# Designing a minibinder for an HPt domain-containing protein

The target is an HPt domain-containing protein from Chaetothyriales.

Target sequence: MDEEGDRDFSKSIVFGFFDQAKETFDQMEKEIQNKDLEKLSSLGHFLKGSSATLGFNKVRDECEKIQHYGHNKDATGETDIKDNEACLRLINESVAEATKQHATVKKLMDSFYAES

Starting binder: GRLSESQQEKLIKLVENMFDDNPELEDEIVRKLRETSDVSELIRILRELLREYGGKYGIPFKLLIRGVESQQ

Folding the sequences together gives this model.
């Protein structure tokens, strides 16, 4: 009846994502200090992909912006931002927002997967 | 243990969304996920790939491994 293996599977991936997203946001803060735009773009790309698959769209949207800013593009990827410091500031803002949205959805998933 | 077809497809979707910047690696991982449903063997394969590609792809590979390990 209950697809217990699938619930365990989905729970593991969802909470694995939350743990690794937290670790990734921490690394992004370090890479902002290192001014490593390419690494920041790569980290944003990973979280965009995983959050999109899991349906966490507000996290995905911020990670997509980080991906673009790290390649010297605007939020949509359509226009160049040649000023690296501007890109780093925009990334910092999106990391802060992604962190906030991550905490919000984690609380929702804590409740969803709670058992009593 | 063994992954179900549904679980394999969920992992494949993650791979397609996380590794689309490297189509050759993406295709290799997808092929391994389609060919291998044995949990222990898949963990071994993914850990080998993590060792080889973990500099850039460590976080994605660790997420996949955590999902597969839940079915041990």
């Amino acid at each position: 009846m209950d697809e217990e293996g699938d619930r365990d599977f989905s729970k593991s991936i969802v909470f694995g994502f939350f743990d690794q997203a937290k670790e990734t946001f921490d690394q992004m803060e370090k890479e902002i200090q290192n001014k490593d735009l390419e690494k920041l773009s790569s980290l944003g790309h990973f979280l965009k992909g995983s959050s999109a698959t899991l349906g966490f769209n507000k996290v995905r949207d911020e990670c997509e912006k980080i991906q673009h800013y790290g390649h010297n593009k605007d939020a949509t990827g359509e226009t160049d931002i040649k000023d690296n410091e501007a890109c780093l500031r925009l990334i910092n803002e999106s990391v802060a927002e992604a962190t906030k949205q991550h905490a919000t959805v984690k609380k929702l998933m804590d409740s969803f997967y709670a058992e009593s | 243990g063994r992954l179900s077809e549904s679980q394999q497809e969920k992992l494949i979707k993650l791979v397609e969304n996380m590794f689309d910047d490297n189509p050759e690696l993406e295709d290799e991982i997808v092929r391994k996920l389609r060919e291998t449903s044995d949990v222990s063997e898949l963990i071994r394969i993914l850990r080998e790939l993590l060792r080889e590609y973990g500099g850039k792809y460590g976080i994605p590979f660790k997420l996949l491994i955590r999902g597969v390990e839940s079915q041990q």

Every structure and outcome here is computed, so the verdicts reflect predictions and not measured affinities.

## 1. K13H/L63A/G67A

How does the starting binder respond to K13H/L63A/G67A?

Prediction: The modelled interaction gets much weaker. In helix 3, L63 lies against target I13, G16 and F17, whereas A63 only grazes target Q20. H13 and A67 settle against target T53 and F9, but probably cannot replace the lost hydrophobic bulk. The start remains the template, the design that receives the next swaps.

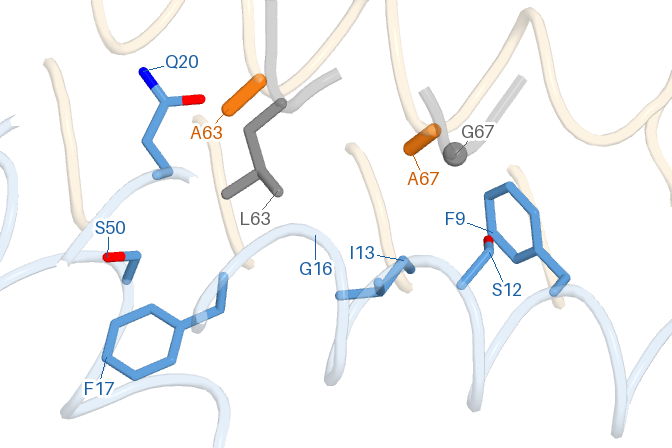
L63A/G67A near target F9, I13 and F17, with old side chains gray, new ones orange and target residues blue. Dashes in these pictures mark polar contacts in a single prediction; some don't hold up in repeat predictions, and the text doesn't count them.

## 2. L14F/K56G/S70R

What follows from L14F/K56G/S70R?

Prediction: Predicted affinity falls sharply, and the variant cannot be placed reliably. The template's L14, in helix 1, nestles against target I13, S50 and T53, while K56 and S70 are peripheral. Phenylalanine may crowd that site, or glycine may loosen helix 3.

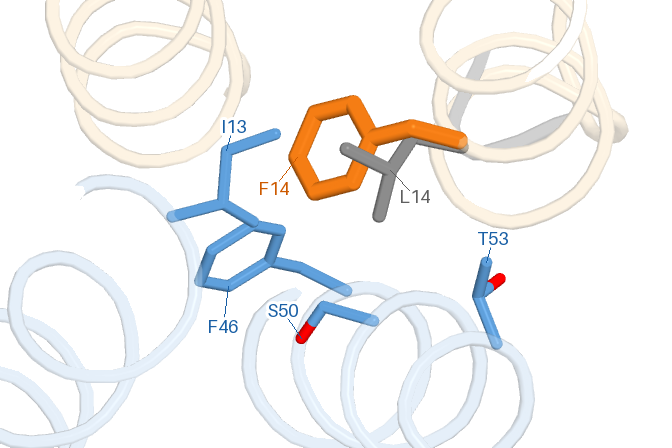
L14F beside target I13, S50 and T53, overlaid on the template's pose.

## 3. Q7N/N17A/S70I

Where does Q7N/N17A/S70I lead?

Prediction: This variant is predicted to bind far worse, with no dependable placement. In the template's helix 1, Q7 and N17 hydrogen-bond to target D6 and T53, respectively. Shortening one side chain and removing the other's amide could cost those bonds.

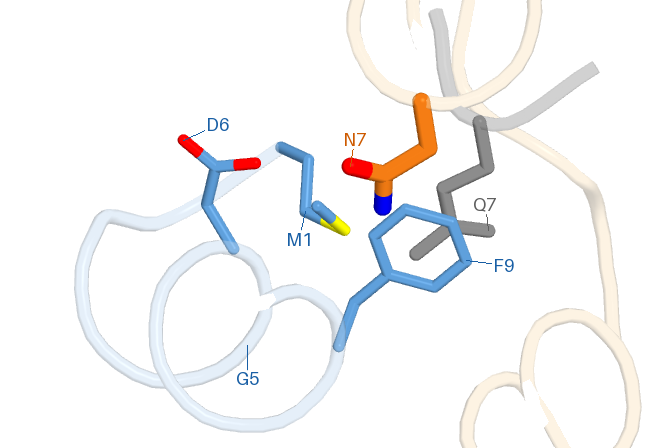
Q7N near target G5, D6 and F9.

## 4. K13R/L63F/G67A

What does K13R/L63F/G67A do?

Prediction: The modelled interaction gets much stronger, and this becomes the template. F63 gives up leucine's contact with target I13 but keeps G16 and F17 and reaches F46. R13 and A67 only brush the target. Variant 1 also carried G67A, so an aromatic ring meeting the target's phenylalanines is the likeliest explanation, though it is not tested alone.

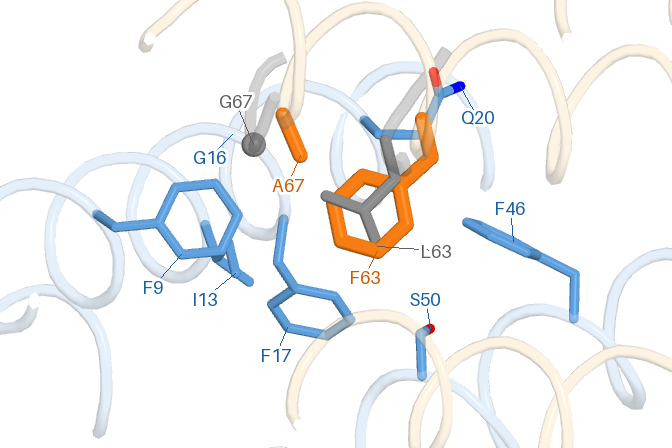
L63F/G67A near target F9, I13, F17 and F46.

## 5. D20T/K56L/A67M

How does D20T/K56L/A67M compare with this template?

Prediction: Predicted affinity drops steeply. In the binder's loop, T20 preserves the hydrogen bond to target H45. L56 stays marginal, and M67 makes fuller contact with target F9, S12 and I13. These contacts do not explain the loss.

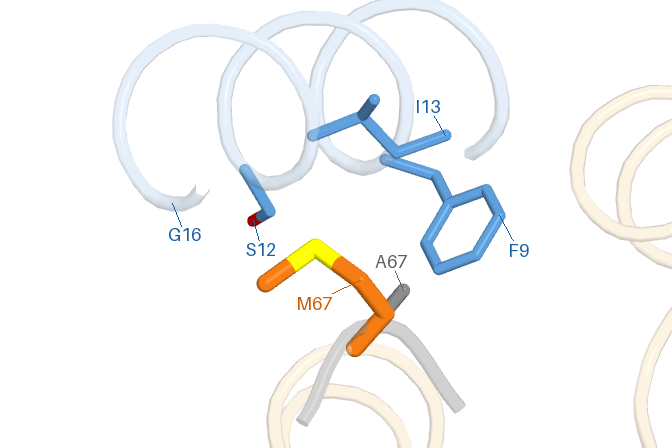
A67M beside target F9, S12 and I13.

## 6. K10A/P60R

What is the effect of K10A/P60R?

Prediction: The variant is predicted to bind worse. Binder K10 rests on target F9, which the short A10 scarcely reaches, while R60 retains proline's contact with target F46. Less cover for the F9 ring is a plausible cause.

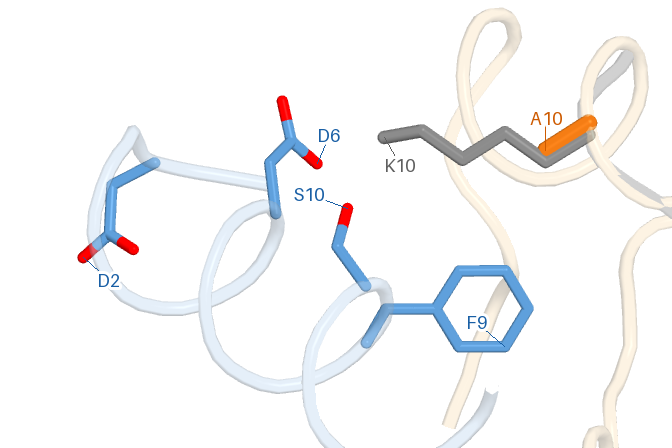
K10A near target D6, F9 and S10.

## 7. D21A/A67K/S70R

How does the binder fare with D21A/A67K/S70R?

Prediction: The modelled interaction gets far weaker, leaving the binding arrangement uncertain. The template's D21 leans on target H45, and A67 and S70 sit near target F9. Trimming the loop's aspartate could hurt, as could placing long, positive side chains by a hydrophobic patch.

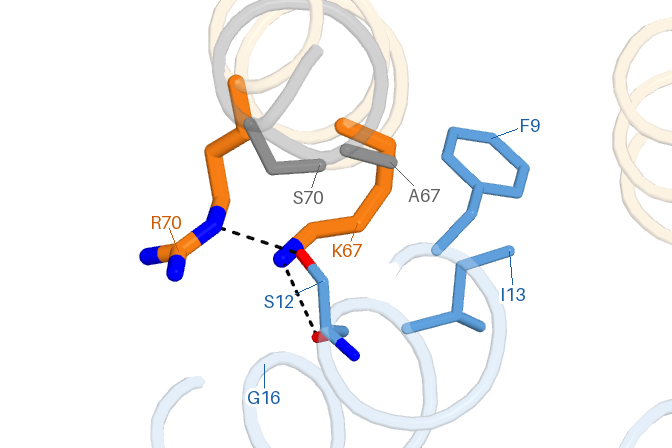
A67K/S70R near target F9, S12 and I13.

## 8. R13A/D20L/R66Y

What comes of R13A/D20L/R66Y?

Prediction: Predicted affinity falls a long way, and no trustworthy complex emerges. The template's D20 and R66 hydrogen-bond to target H45 and Q20, respectively, while its R13 is peripheral. Leucine's side chain cannot hydrogen-bond and tyrosine has a different reach, so both links may be lost.

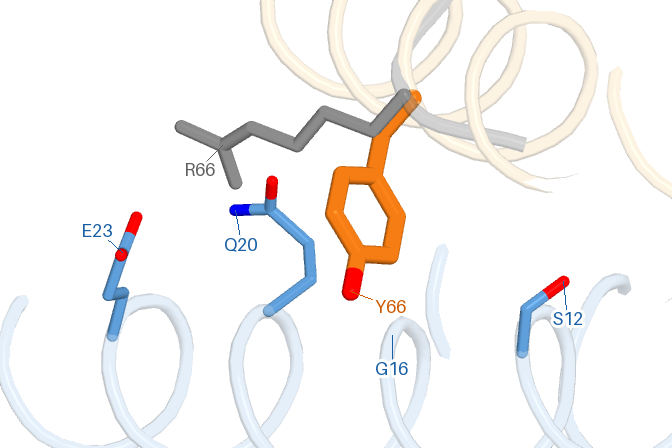
R66Y near target Q20 and E23, overlaid on the template's pose.

## 9. S4T/Q7M/K10L

What happens with S4T/Q7M/K10L, near the binder's N-terminus?

Prediction: Predicted affinity rises, and the swaps carry forward. T4 keeps the hydrogen bond to target D6. M7 and L10 still lie against target F9, and L10 also reaches target I13. Nonpolar side chains probably suit this greasy patch better than glutamine and lysine, though the credit cannot be divided.

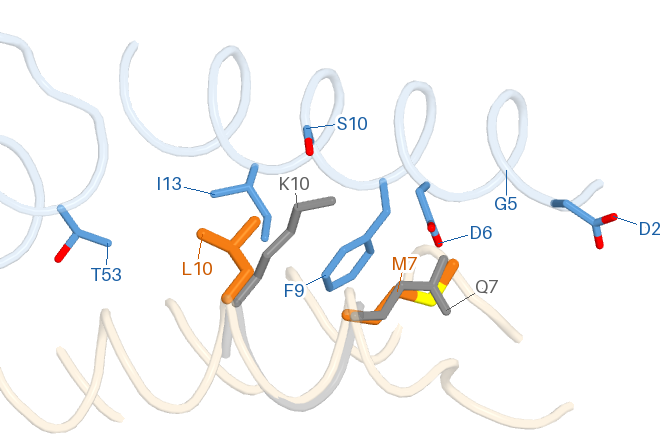
Q7M/K10L near target D6, F9 and I13.

## 10. M7S/D20K/Q71A

How does M7S/D20K/Q71A change things?

Prediction: The modelled interaction gets much weaker. S7 and A71 still meet target F9, and S7 adds a hydrogen bond to target D6. However, K20 loses the bond to target H45, and binder M18 and I59 slip off target F46. Those losses, plus smaller side chains around the ring of F9, may be responsible.

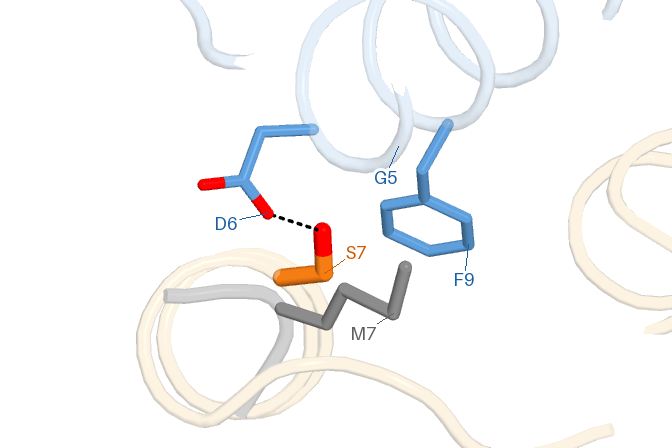
M7S beside target G5, D6 and F9.

## 11. L50K/I59E

What does L50K/I59E bring to helix 3?

Prediction: The variant is predicted to bind better and becomes the template. Binder position 50 has no lasting target contact before or after. E59 keeps isoleucine's contact with target F46 and adds side-chain and backbone hydrogen bonding with target Q20. Binder K62 also forms a salt bridge with target E23. This polar network probably helps, although L50K could contribute indirectly.

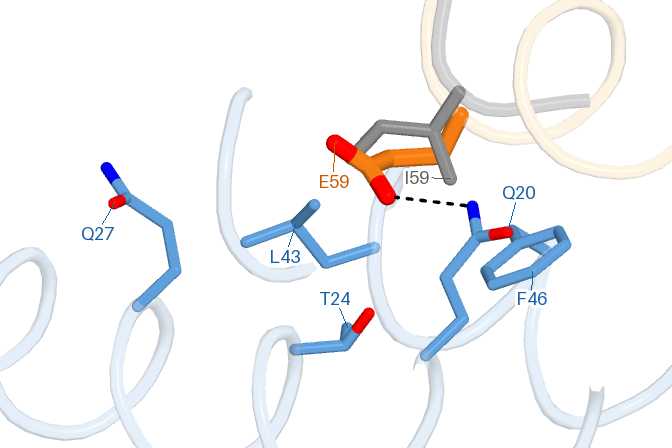
I59E near target Q20, L43 and F46.

## 12. S6E/A67S

What difference does S6E/A67S make?

Prediction: Predicted affinity holds about level, and the template stays. E6 trades a hydrogen bond with target D6 for a close approach of like charges, and S67 touches target I13 more lightly than alanine does. Both positions appear to have some tolerance.

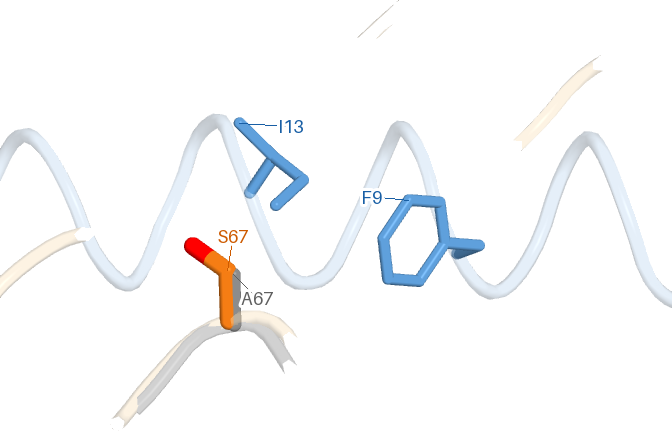
A67S beside target F9 and I13.

## 13. D20S/E59R

How does D20S/E59R play out?

Prediction: This pair is predicted to bind much worse. S20 loses the hydrogen bond to target H45. R59 reaches target Q27 and L43, but gives up the bonds to target Q20 and brings its positive charge near target K39. Lost bonds and repulsion may both contribute.

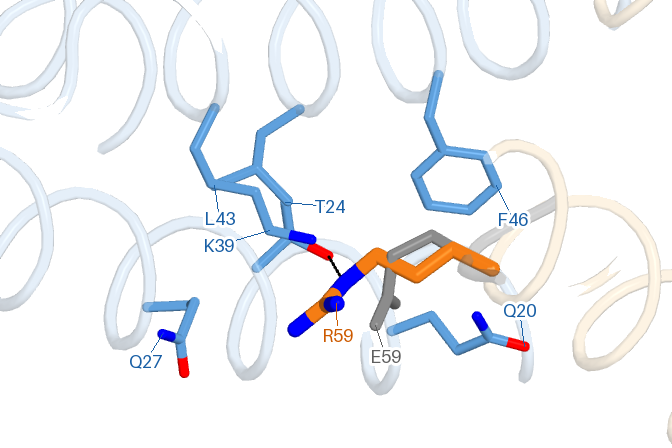
E59R near target Q20, Q27, K39 and L43.

## 14. R13I/L14S/Q71E

What results from R13I/L14S/Q71E?

Prediction: Predicted affinity falls sharply. Binder I13 remains marginal, and E71 still meets target F9. S14 keeps target T53 but loses leucine's contact with target I13 and S50, suggesting that serine leaves this site underfilled.

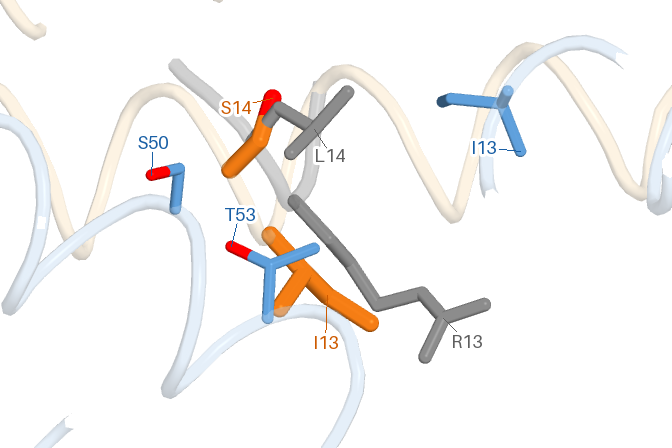
R13I/L14S near target I13, S50 and T53.

## 15. S6Q/K62I

How does the template respond to S6Q/K62I?

Prediction: The modelled interaction is essentially unchanged, so neither swap is kept. Q6 touches target D6 without serine's hydrogen bond. I62 stays against target Q20 but loses the salt bridge to E23. Binder E59 exchanges its side-chain bond to target Q20 for a salt bridge with K39, which may compensate.

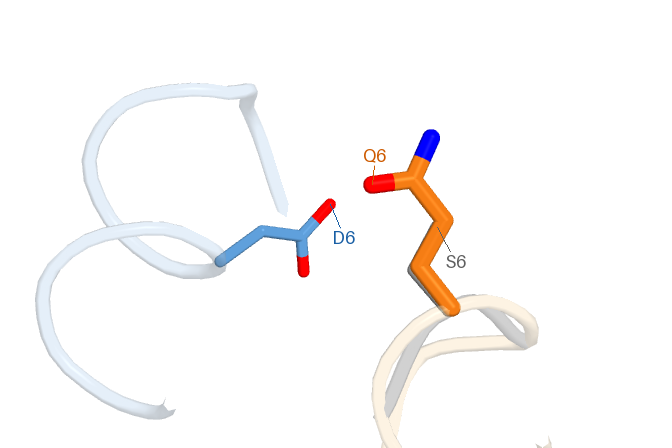
S6Q beside target D6.

## 16. N17D/D20S/E59R

What does N17D/D20S/E59R yield?

Prediction: The variant is predicted to bind far worse, and its position on the target is unresolved. N17D puts a charge where the template meets target G49 and T53. The other swaps already produce a large drop in variant 13, so the effect of D17 is unclear.

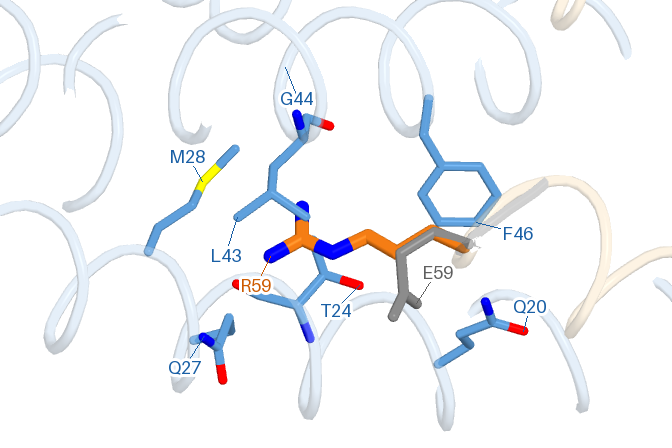
E59R near target Q20, L43 and F46, overlaid on the template's pose.

## 17. L14R/E59D/S70T

Where does L14R/E59D/S70T take the binder?

Prediction: The modelled interaction gets much weaker. The binder shifts, and R14 hydrogen-bonds to target Q20 and S50 but leaves I13. The shorter D59 loses target Q20 and F46 and sits near the like-charged E23, while T70 loses the bond to target S12. Arginine's new bonds apparently cannot offset these changes.

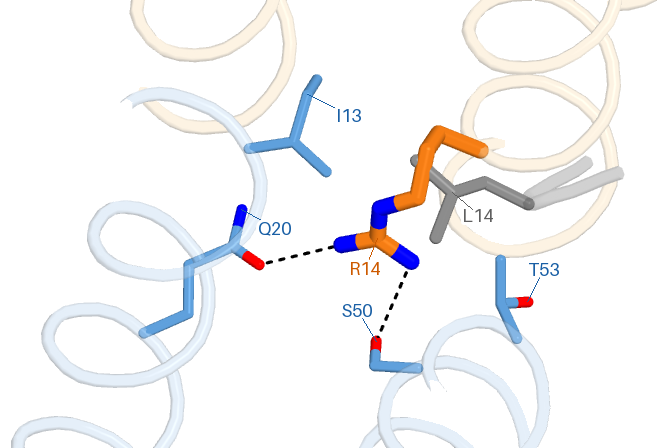
L14R near target I13, Q20, S50 and T53.

## What the predictions favor

The best design is variant 11, which carries S4T/Q7M/K10L/K13R/L50K/I59E/L63F/G67A and is predicted to bind far better than the start, with a confidently modelled interface.

Final binder: GRLTESMQELLIRLVENMFDDNPELEDEIVRKLRETSDVSELIRILRELKREYGGKYGEPFKFLIRAVESQQ

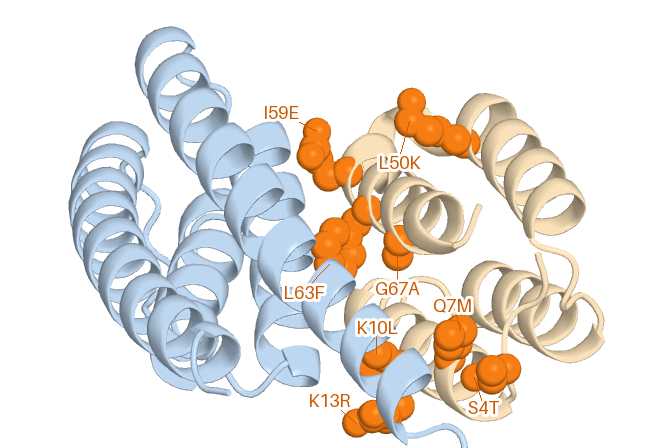
The final complex, with the target pale blue, the binder pale orange and side chains that differ from the start as orange spheres.

Because swaps come in groups, individual preferences are inferences. The predictions favor hydrophobic cover for target F9 and I13, supplied by binder M7, L10, L11 and L14, and an aromatic ring at binder 63 against target F17 and F46. Binder M18 fills in over target F46, G49 and S50.

Around this core, they favor polar partners: binder N17 for target T53, D20 for target H45, E59 for target Q20, and a positive side chain such as R66 for target E23. Binder positions 6 and 62 look more forgiving, and a small residue suffices at 67.

The predictions discourage alanine at binder 10 or 63, and arginine or aspartate at 59, where each lands near a like charge. Every variant that replaces binder L14, N17 or D20 fares much worse, so those residues are best left in place.